# A nanobody against an ArsR family transcriptional regulator

The target is an ArsR family transcriptional regulator from Hyphomonadaceae, possibly a single domain of the protein: MNDEIASSAFAALGHPNRIRVLRMLVRAGPDGLTVTSLRERLGVPATTFAHHLKALAEAKLVIQDKRGRELYSTANYPLIRDLASFLMVECCVDSACPPQIMETEKNLS

The starting nanobody is: QVQLQESGGGLVQAGGSLRLSCAVSGITDSKSPNYWYRQAPGKQRELVAIIMWYGSLYYADSAKGRFTISRDNTKNTVYLQMDNLKPEDTAVYYCNAVDNSIRYWGQGTQVTVSS

A model of the two together, with the target as the first chain:
Amino acid sequence: MNDEIASSAFAALGHPNRIRVLRMLVRAGPDGLTVTSLRERLGVPATTFAHHLKALAEAKLVIQDKRGRELYSTANYPLIRDLASFLMVECCVDSACPPQIMETEKNLS
Amino acid sequence: QVQLQESGGGLVQAGGSLRLSCAVSGITDSKSPNYWYRQAPGKQRELVAIIMWYGSLYYADSAKGRFTISRDNTKNTVYLQMDNLKPEDTAVYYCNAVDNSIRYWGQGTQVTVSS
């Protein structure tokens, strides 16, 4: 993971609806959700939803899997895990770190 | 078009080793992760290992410490080295790739581990 990969992914999350979509997919687990189910849950116009989903897919946060006639979206869990870890790696190495921050970094690894 | 061809499966005794290969062609996205899945008779397909395009590796608990995923970019081939094999590792093993955010599956290779 490097700064350019992380920056691109975080920029795609710079919108409330894109965060909501990604969180819905994270909660759905590895089977994911259909595009139709995601759009209905988000409750925005179809063109707006399509733009948000495309932005997430281009940032590699969402992977799409064709199952019969249906297109499913799933969260890219390894990327999401690596992004969270990337932010917390070397927590407070230049100073003393509070114990609570150290506990959080340990749980993310 | 994306094509995936697994090979290297077969019959092996418990404690033995196998190396699976997956020849990958037609990928146009340089940011393409690769996966190994397996499916035992009567069970759901389960994740075994992932290699991200930036080098990070991930293993299911059942594979950790025994299996190694790797990729040879000059041969466009993904490998799964399986050591200390157990009868419960018996399954059809599938490789898979993601190209332009779309997941593609291979046809699978049978691995059978006898006691």

Residues are numbered sequentially along each chain, not by an antibody scheme. The site takes in the target's N-terminus (M1, I5), the helix carrying P78, L79, R81 and D82, the strand from V62 to K66, and nearby A57 and K60. The nanobody sets CDR2 against that helix, CDR3 along the strand and CDR1 beside K60.

All structures and effects here are model predictions, untested by experiment. Each mutant is compared with the parent sequence, meaning the best design up to that point.

## The CDR2 face and the CDR3 strand

For the first mutant, Y58L in CDR2, computed binding is essentially unaltered. The tyrosine packs against target P78 and D82 and hydrogen-bonds to D82. Leucine gives up D82, keeps P78 and picks up R81, which looks like an even trade. The parent sequence stays as it is.

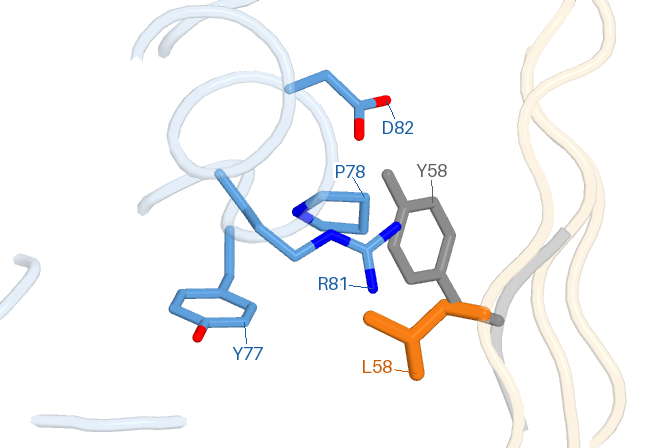
Y58L beside target Y77, P78, R81 and D82, with the old side chain in gray, the new one in orange and target residues in blue. Here and below, any dashes link polar atoms that lie close in one sampled model; the description keeps to bonds found in a majority of the models.

The predicted consequence of I102A in CDR3 is greatly weakened binding. The isoleucine only grazes target Q64, yet with alanine the model cannot place the nanobody with confidence. So slight a contact does not explain this; perhaps the side chain's bulk helps shape the loop. The edit is dropped.

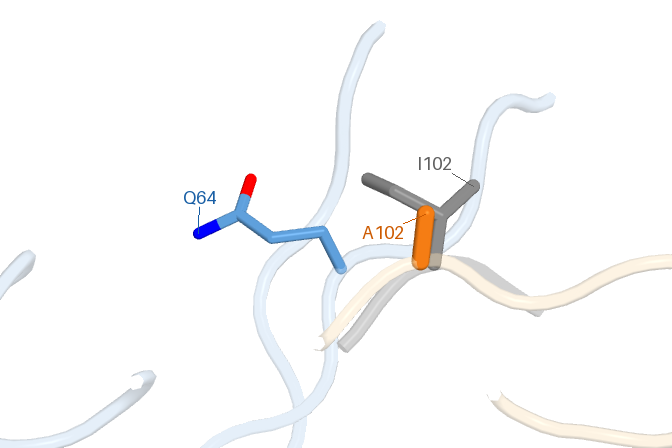
I102A next to target Q64.

The likely effect of M52A in CDR2 is that binding gets much weaker. The methionine lies against target P78 and L79, and the mutant has no reliable docked position. A methyl group is probably too short to cover the start of this helix, and the parent sequence is kept.

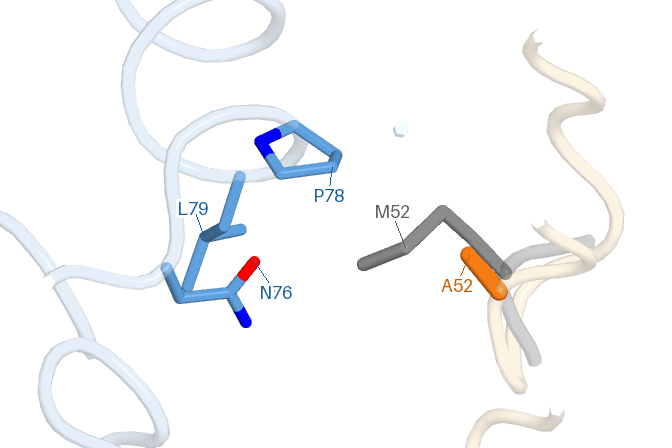
M52A with target N76, P78 and L79.

M52E, at the same position, comes out favorable for predicted binding. Glutamate loses the contact with target L79 but still packs on P78 and adds a hydrogen bond to N76. Over in CDR3, binder I102 now rests properly on target Q64. Taken with the alanine result, this suggests that position 52 needs reach more than hydrophobicity: the methylenes can cover the proline while the carboxylate meets the asparagine amide. This mutant becomes the parent sequence.

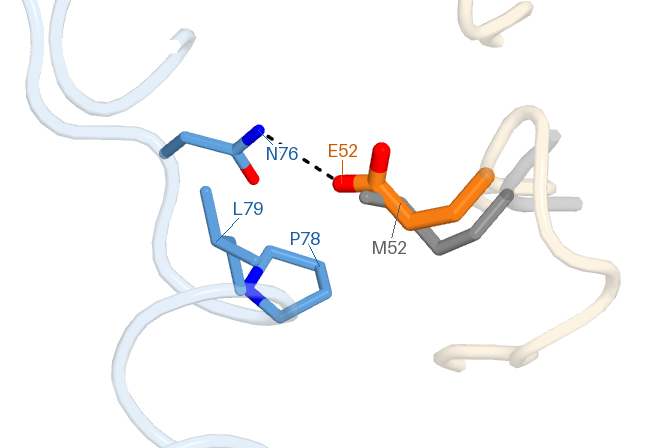
M52E with target N76, P78 and L79.

## CDR2 along the P78–D82 helix

The pair I50L and L57E gives weaker computed binding. Binder residue 50 packs on target P78 as either isomer. The backbone of binder L57 hydrogen-bonds to target R81, whereas E57 makes no lasting contact, despite the opposite charge nearby. Binder W53 gains a contact with target L79, evidently not enough to compensate. The cost cannot be assigned to either edit, and neither is kept.

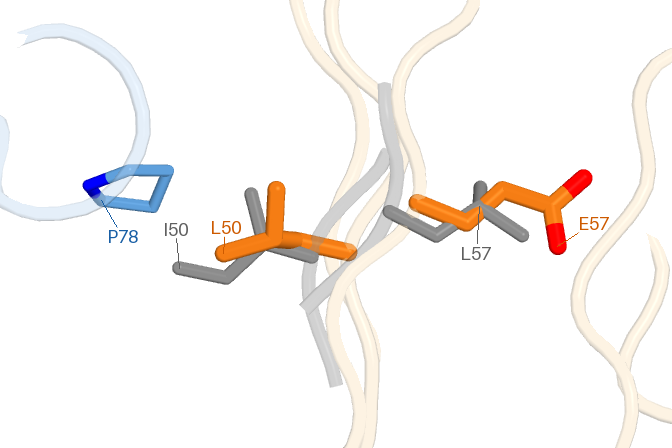
I50L and L57E, shown with target P78.

With L57T alone, the predicted consequence is preserved binding. Threonine also loses the backbone hydrogen bond to target R81 and has no persistent partner. That bond therefore seems dispensable here, and its loss alone is unlikely to account for the previous result. The parent sequence is unchanged.

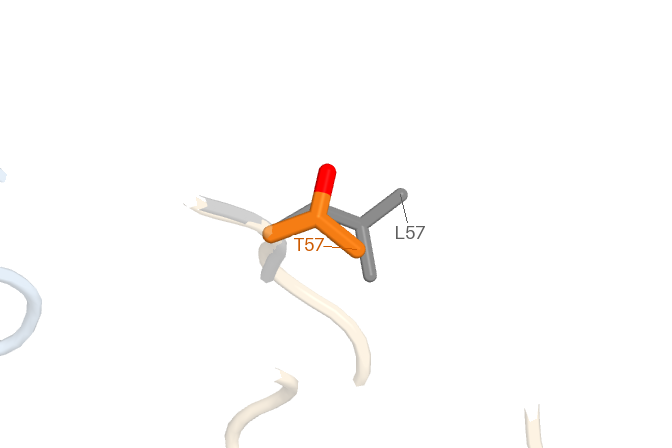
L57T, with no target residue close enough to be drawn.

Y54F is likely to make binding much weaker. Binder Y54 packs among target M1, I5, L79 and D82 and hydrogen-bonds to D82. Phenylalanine removes only the hydroxyl, yet the complex no longer forms convincingly in the model. My inference is that the ring suits the hydrophobic patch while the hydroxyl secures it to the aspartate. The tyrosine stays.

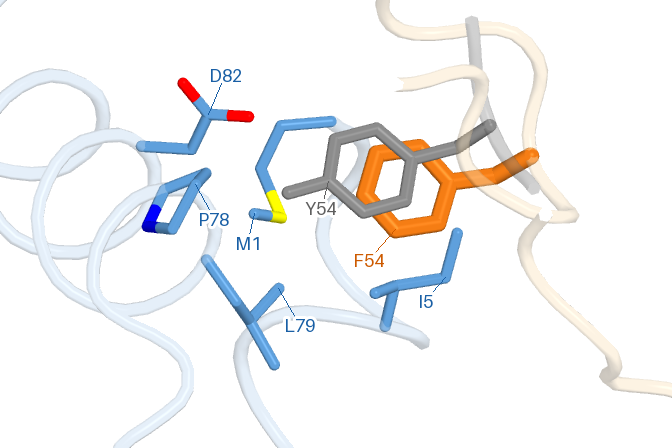
Y54F among target M1, I5, P78, L79 and D82.

Together, Y35N in CDR1 and Y54K are strongly unfavorable in the prediction. Binder Y35 only brushes target I63 and N76, while Y54 makes the extensive contacts just described, and the mutant has no dependable pose. Lysine could in principle pair with target D82, but it offers no ring for M1, I5 and L79. That makes Y54K the natural suspect, though Y35N may contribute. Both are discarded.

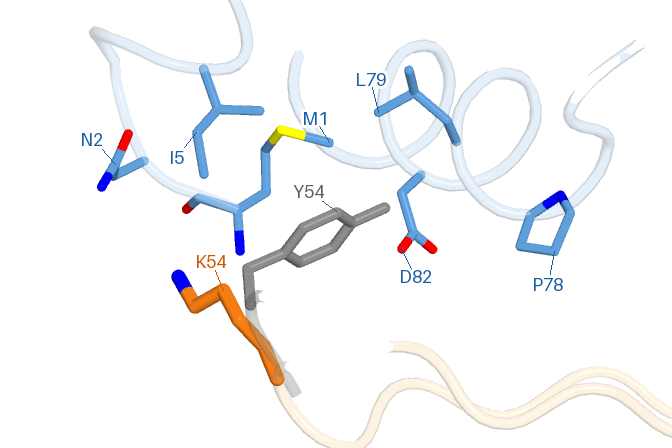
Y54K with target M1, N2, I5, P78, L79 and D82.

For W53Y, computed binding is far weaker. The tryptophan packs on target K60, and with tyrosine the docking becomes uncertain. An indole gives a lysine's long side chain a broad face to lie on, which the smaller phenol may not match. The parent sequence keeps W53.

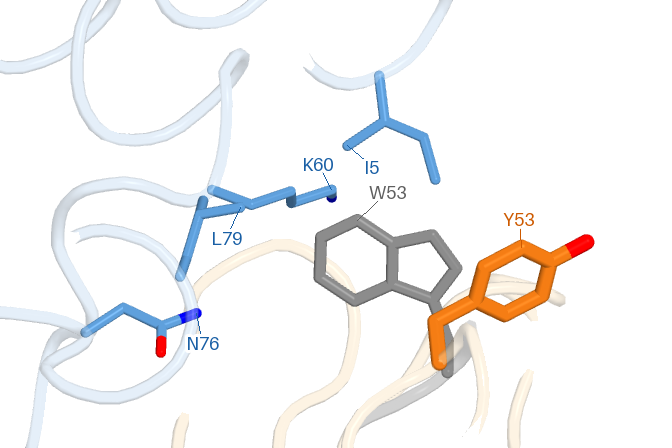
W53Y laid onto the parent's pose, with target I5, K60, N76 and L79.

## CDR1 and CDR3 around K60 and the target strand

The modelled consequence of K31R with R103G is severely weakened binding. Binder K31 packs on target K60. Binder R103 packs on target I63 and D65 and shares a main-chain hydrogen bond with Q64. No trustworthy pose remains after the edits. Glycine removes that side-chain packing and may loosen the backbone pairing, but the bulkier arginine beside target K60 could also be at fault. Neither edit is carried forward.

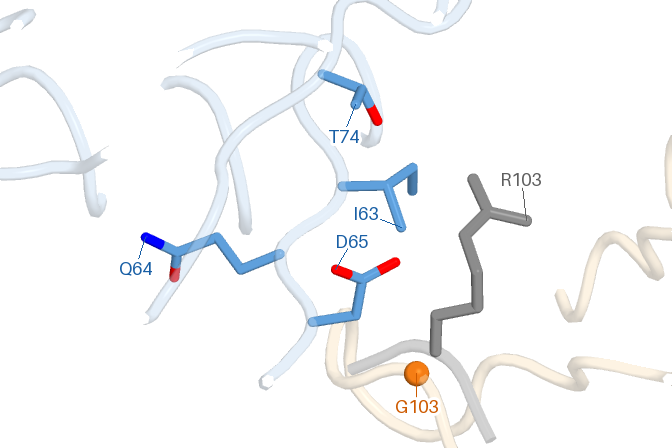
R103G with target I63, Q64, D65 and T74.

The likely effect of V98M with S101N is much weaker binding. Binder V98 sits on target I63. Binder S101 packs on target A57, hydrogen-bonds to its backbone and pairs main chain to main chain with Q64. The model finds no settled arrangement for the mutant. Both replacements are larger, so crowding where CDR3 meets the strand is plausible, although their effects cannot be separated. The parent sequence stands.

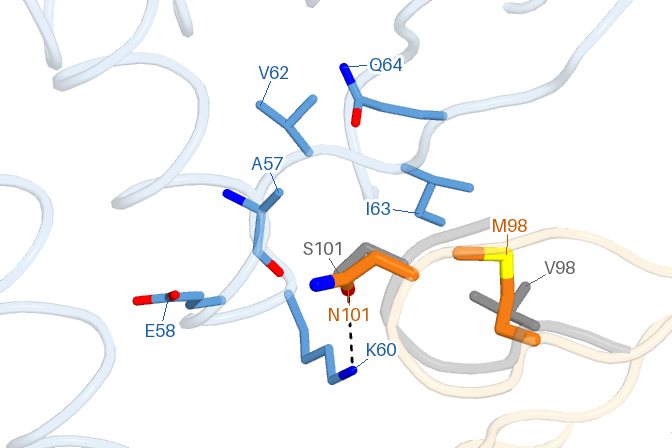
V98M and S101N with target A57, E58, K60, V62, I63 and Q64.

## The helix contacts and the tip of CDR3

Y58L, now made in the parent sequence carrying E52, registers as favorable for predicted binding. Both tyrosine and leucine pack on target P78, so the contacts do not show the source of the gain. There is one clue: in this background binder Y58 already lacks its hydrogen bond to target D82, so leucine may have less to give up than it did earlier. An edit that is neutral in one background can help in another. This mutant becomes the parent sequence.

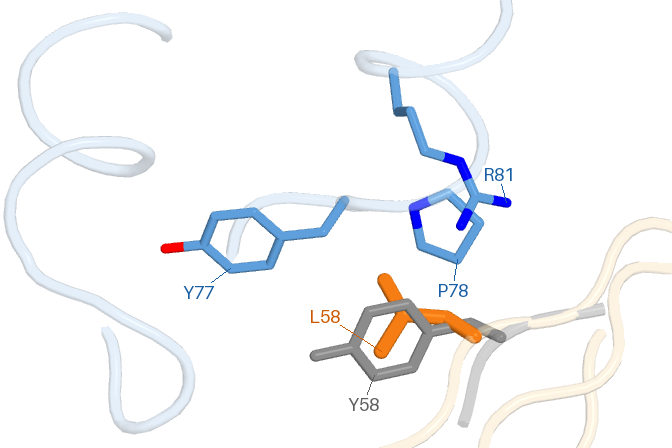
Y58L with target Y77, P78 and R81.

For E52D with Y54M, the computation gives far weaker binding. Binder E52 hydrogen-bonds to target N76 and packs on P78, while Y54 spans target M1, I5, L79 and D82. The mutant cannot be docked with any assurance. Aspartate keeps the charge but may fall short of N76, and methionine has neither ring nor hydroxyl. Either edit could be responsible, and both are dropped.

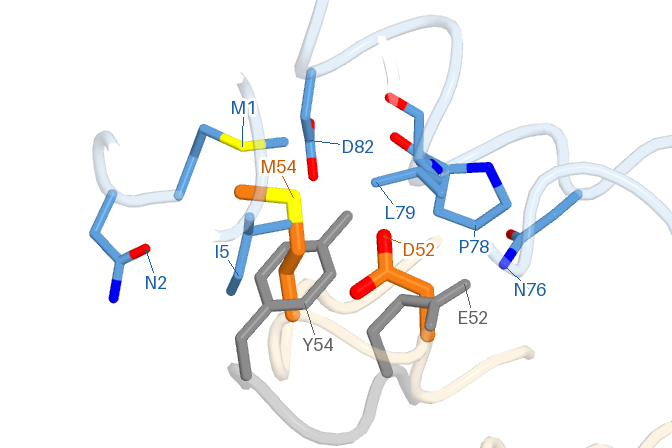
E52D and Y54M laid onto the parent's pose, with target M1, N2, I5, N76, P78, L79 and D82.

The predicted consequence of L57T with I102M is strengthened binding. This time binder T57 retains the backbone hydrogen bond to target R81. Binder M102 keeps the isoleucine's contact with target Q64 and extends to L71, and binder W53 gains target I5. A longer, flexible side chain reaching a leucine is an attractive explanation, and it fits the poor showing of alanine at 102. However, I102M is never tested alone, and the neutral result for L57T comes from a different parent, so the credit belongs to the pair. Both edits enter the parent sequence.

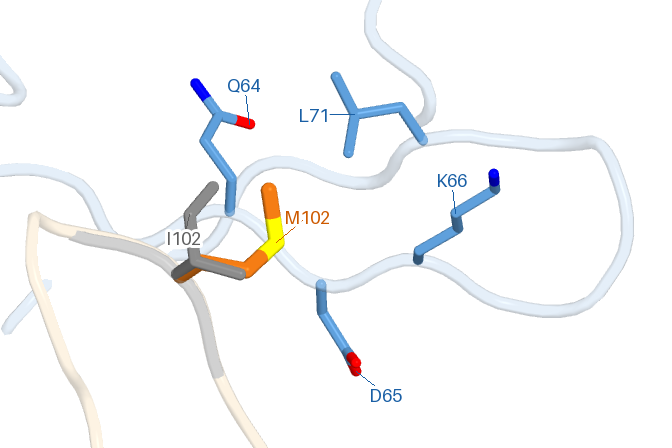
I102M with target Q64, D65, K66 and L71.

The likely effect of Y54R is that binding gets much weaker. In place of the tyrosine's packing on target M1, I5 and L79 and its hydrogen bond to D82, there is no well-defined complex. Arginine could offer D82 a salt bridge, but a flexible, charged side chain is probably a poor substitute for a ring on this largely hydrophobic patch. The edit is not kept.

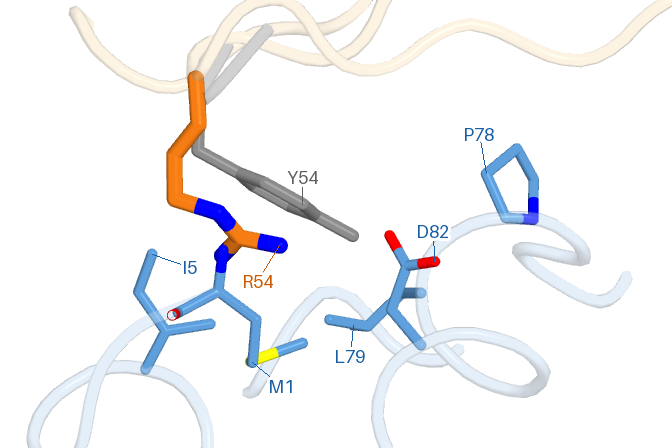
Y54R laid onto the parent's pose, with target M1, I5, P78, L79 and D82.

Y54S with the reversion L58Y is predicted to be strongly unfavorable for binding. In the current parent sequence, binder L58 packs on target Y77, P78 and R81, and Y54 holds its usual contacts. The mutant's placement is unreliable. Serine has a hydroxyl but cannot reproduce the tyrosine's reach or packing. Since earlier parents dock with Y58, serine is the likelier main cause, though the reversion may add to it. The parent sequence is retained.

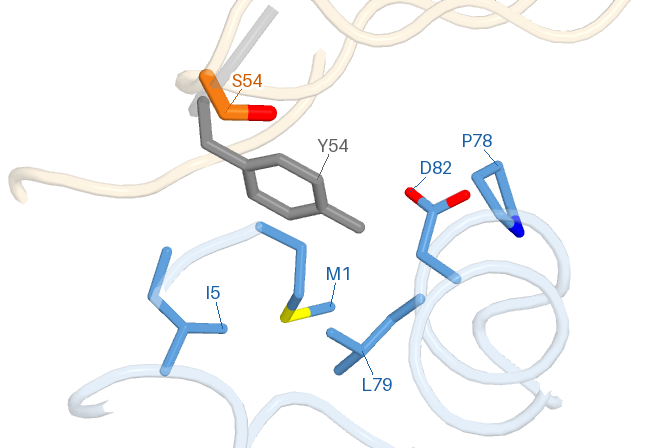
Y54S laid onto the parent's pose, with target M1, I5, P78, L79 and D82.

For Y54V with S56T, computed binding is again far weaker. Binder S56 hydrogen-bonds to target R81 and D82, next to the Y54 patch, and the mutant yields no credible pose. Valine is short and cannot hydrogen-bond through its side chain, while threonine's added methyl might disturb the serine's geometry. The other results at position 54 point to valine, leaving S56T itself unresolved. Neither edit is kept.

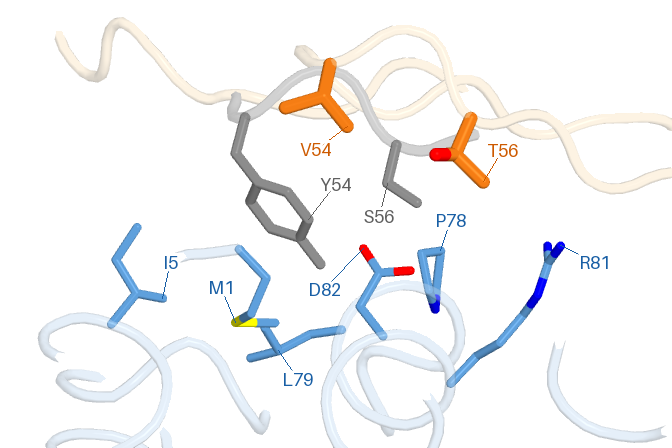
Y54V and S56T with target M1, I5, P78, L79, R81 and D82.

## The whole interface

The best design carries M52E, L57T, Y58L and I102M. Its interface is confidently modelled, and it is predicted to bind far better than the starting nanobody.

Its sequence is: QVQLQESGGGLVQAGGSLRLSCAVSGITDSKSPNYWYRQAPGKQRELVAIIEWYGSTLYADSAKGRFTISRDNTKNTVYLQMDNLKPEDTAVYYCNAVDNSMRYWGQGTQVTVSS

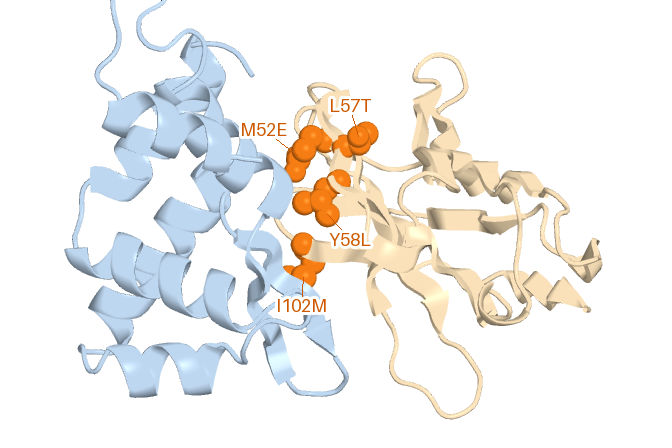
The final complex, with the target in pale blue, the binder in pale orange and the side chains that differ from the start as orange spheres.

At the target's helix, the predictions favor tyrosine at binder position 54, with a ring for target M1, I5 and L79 and a hydroxyl for D82. They favor tryptophan at 53, against target K60 and I5, and glutamate at 52, long enough to cover target P78 and hydrogen-bond to N76. With E52 in place, leucine at 58 suits the surface of target Y77, P78 and R81. Binder S56 hydrogen-bonds to target R81 and D82, while position 57 touches only through its backbone and accepts leucine or threonine.

Along the target's strand, the favored CDR3 keeps V98 on target I63 and the main chains of S101 and R103 paired with target Q64, with a sizeable hydrophobic residue at 102, where methionine reaches target L71. In CDR1, D29 keeps its salt bridge to target K60.

The predictions argue against replacing binder Y54, even with phenylalanine, against tyrosine at 53, and against cutting 52 or 102 back to alanine. Glycine at 103 and larger residues at 98 and 101 also call for caution, though they are seen only in paired edits.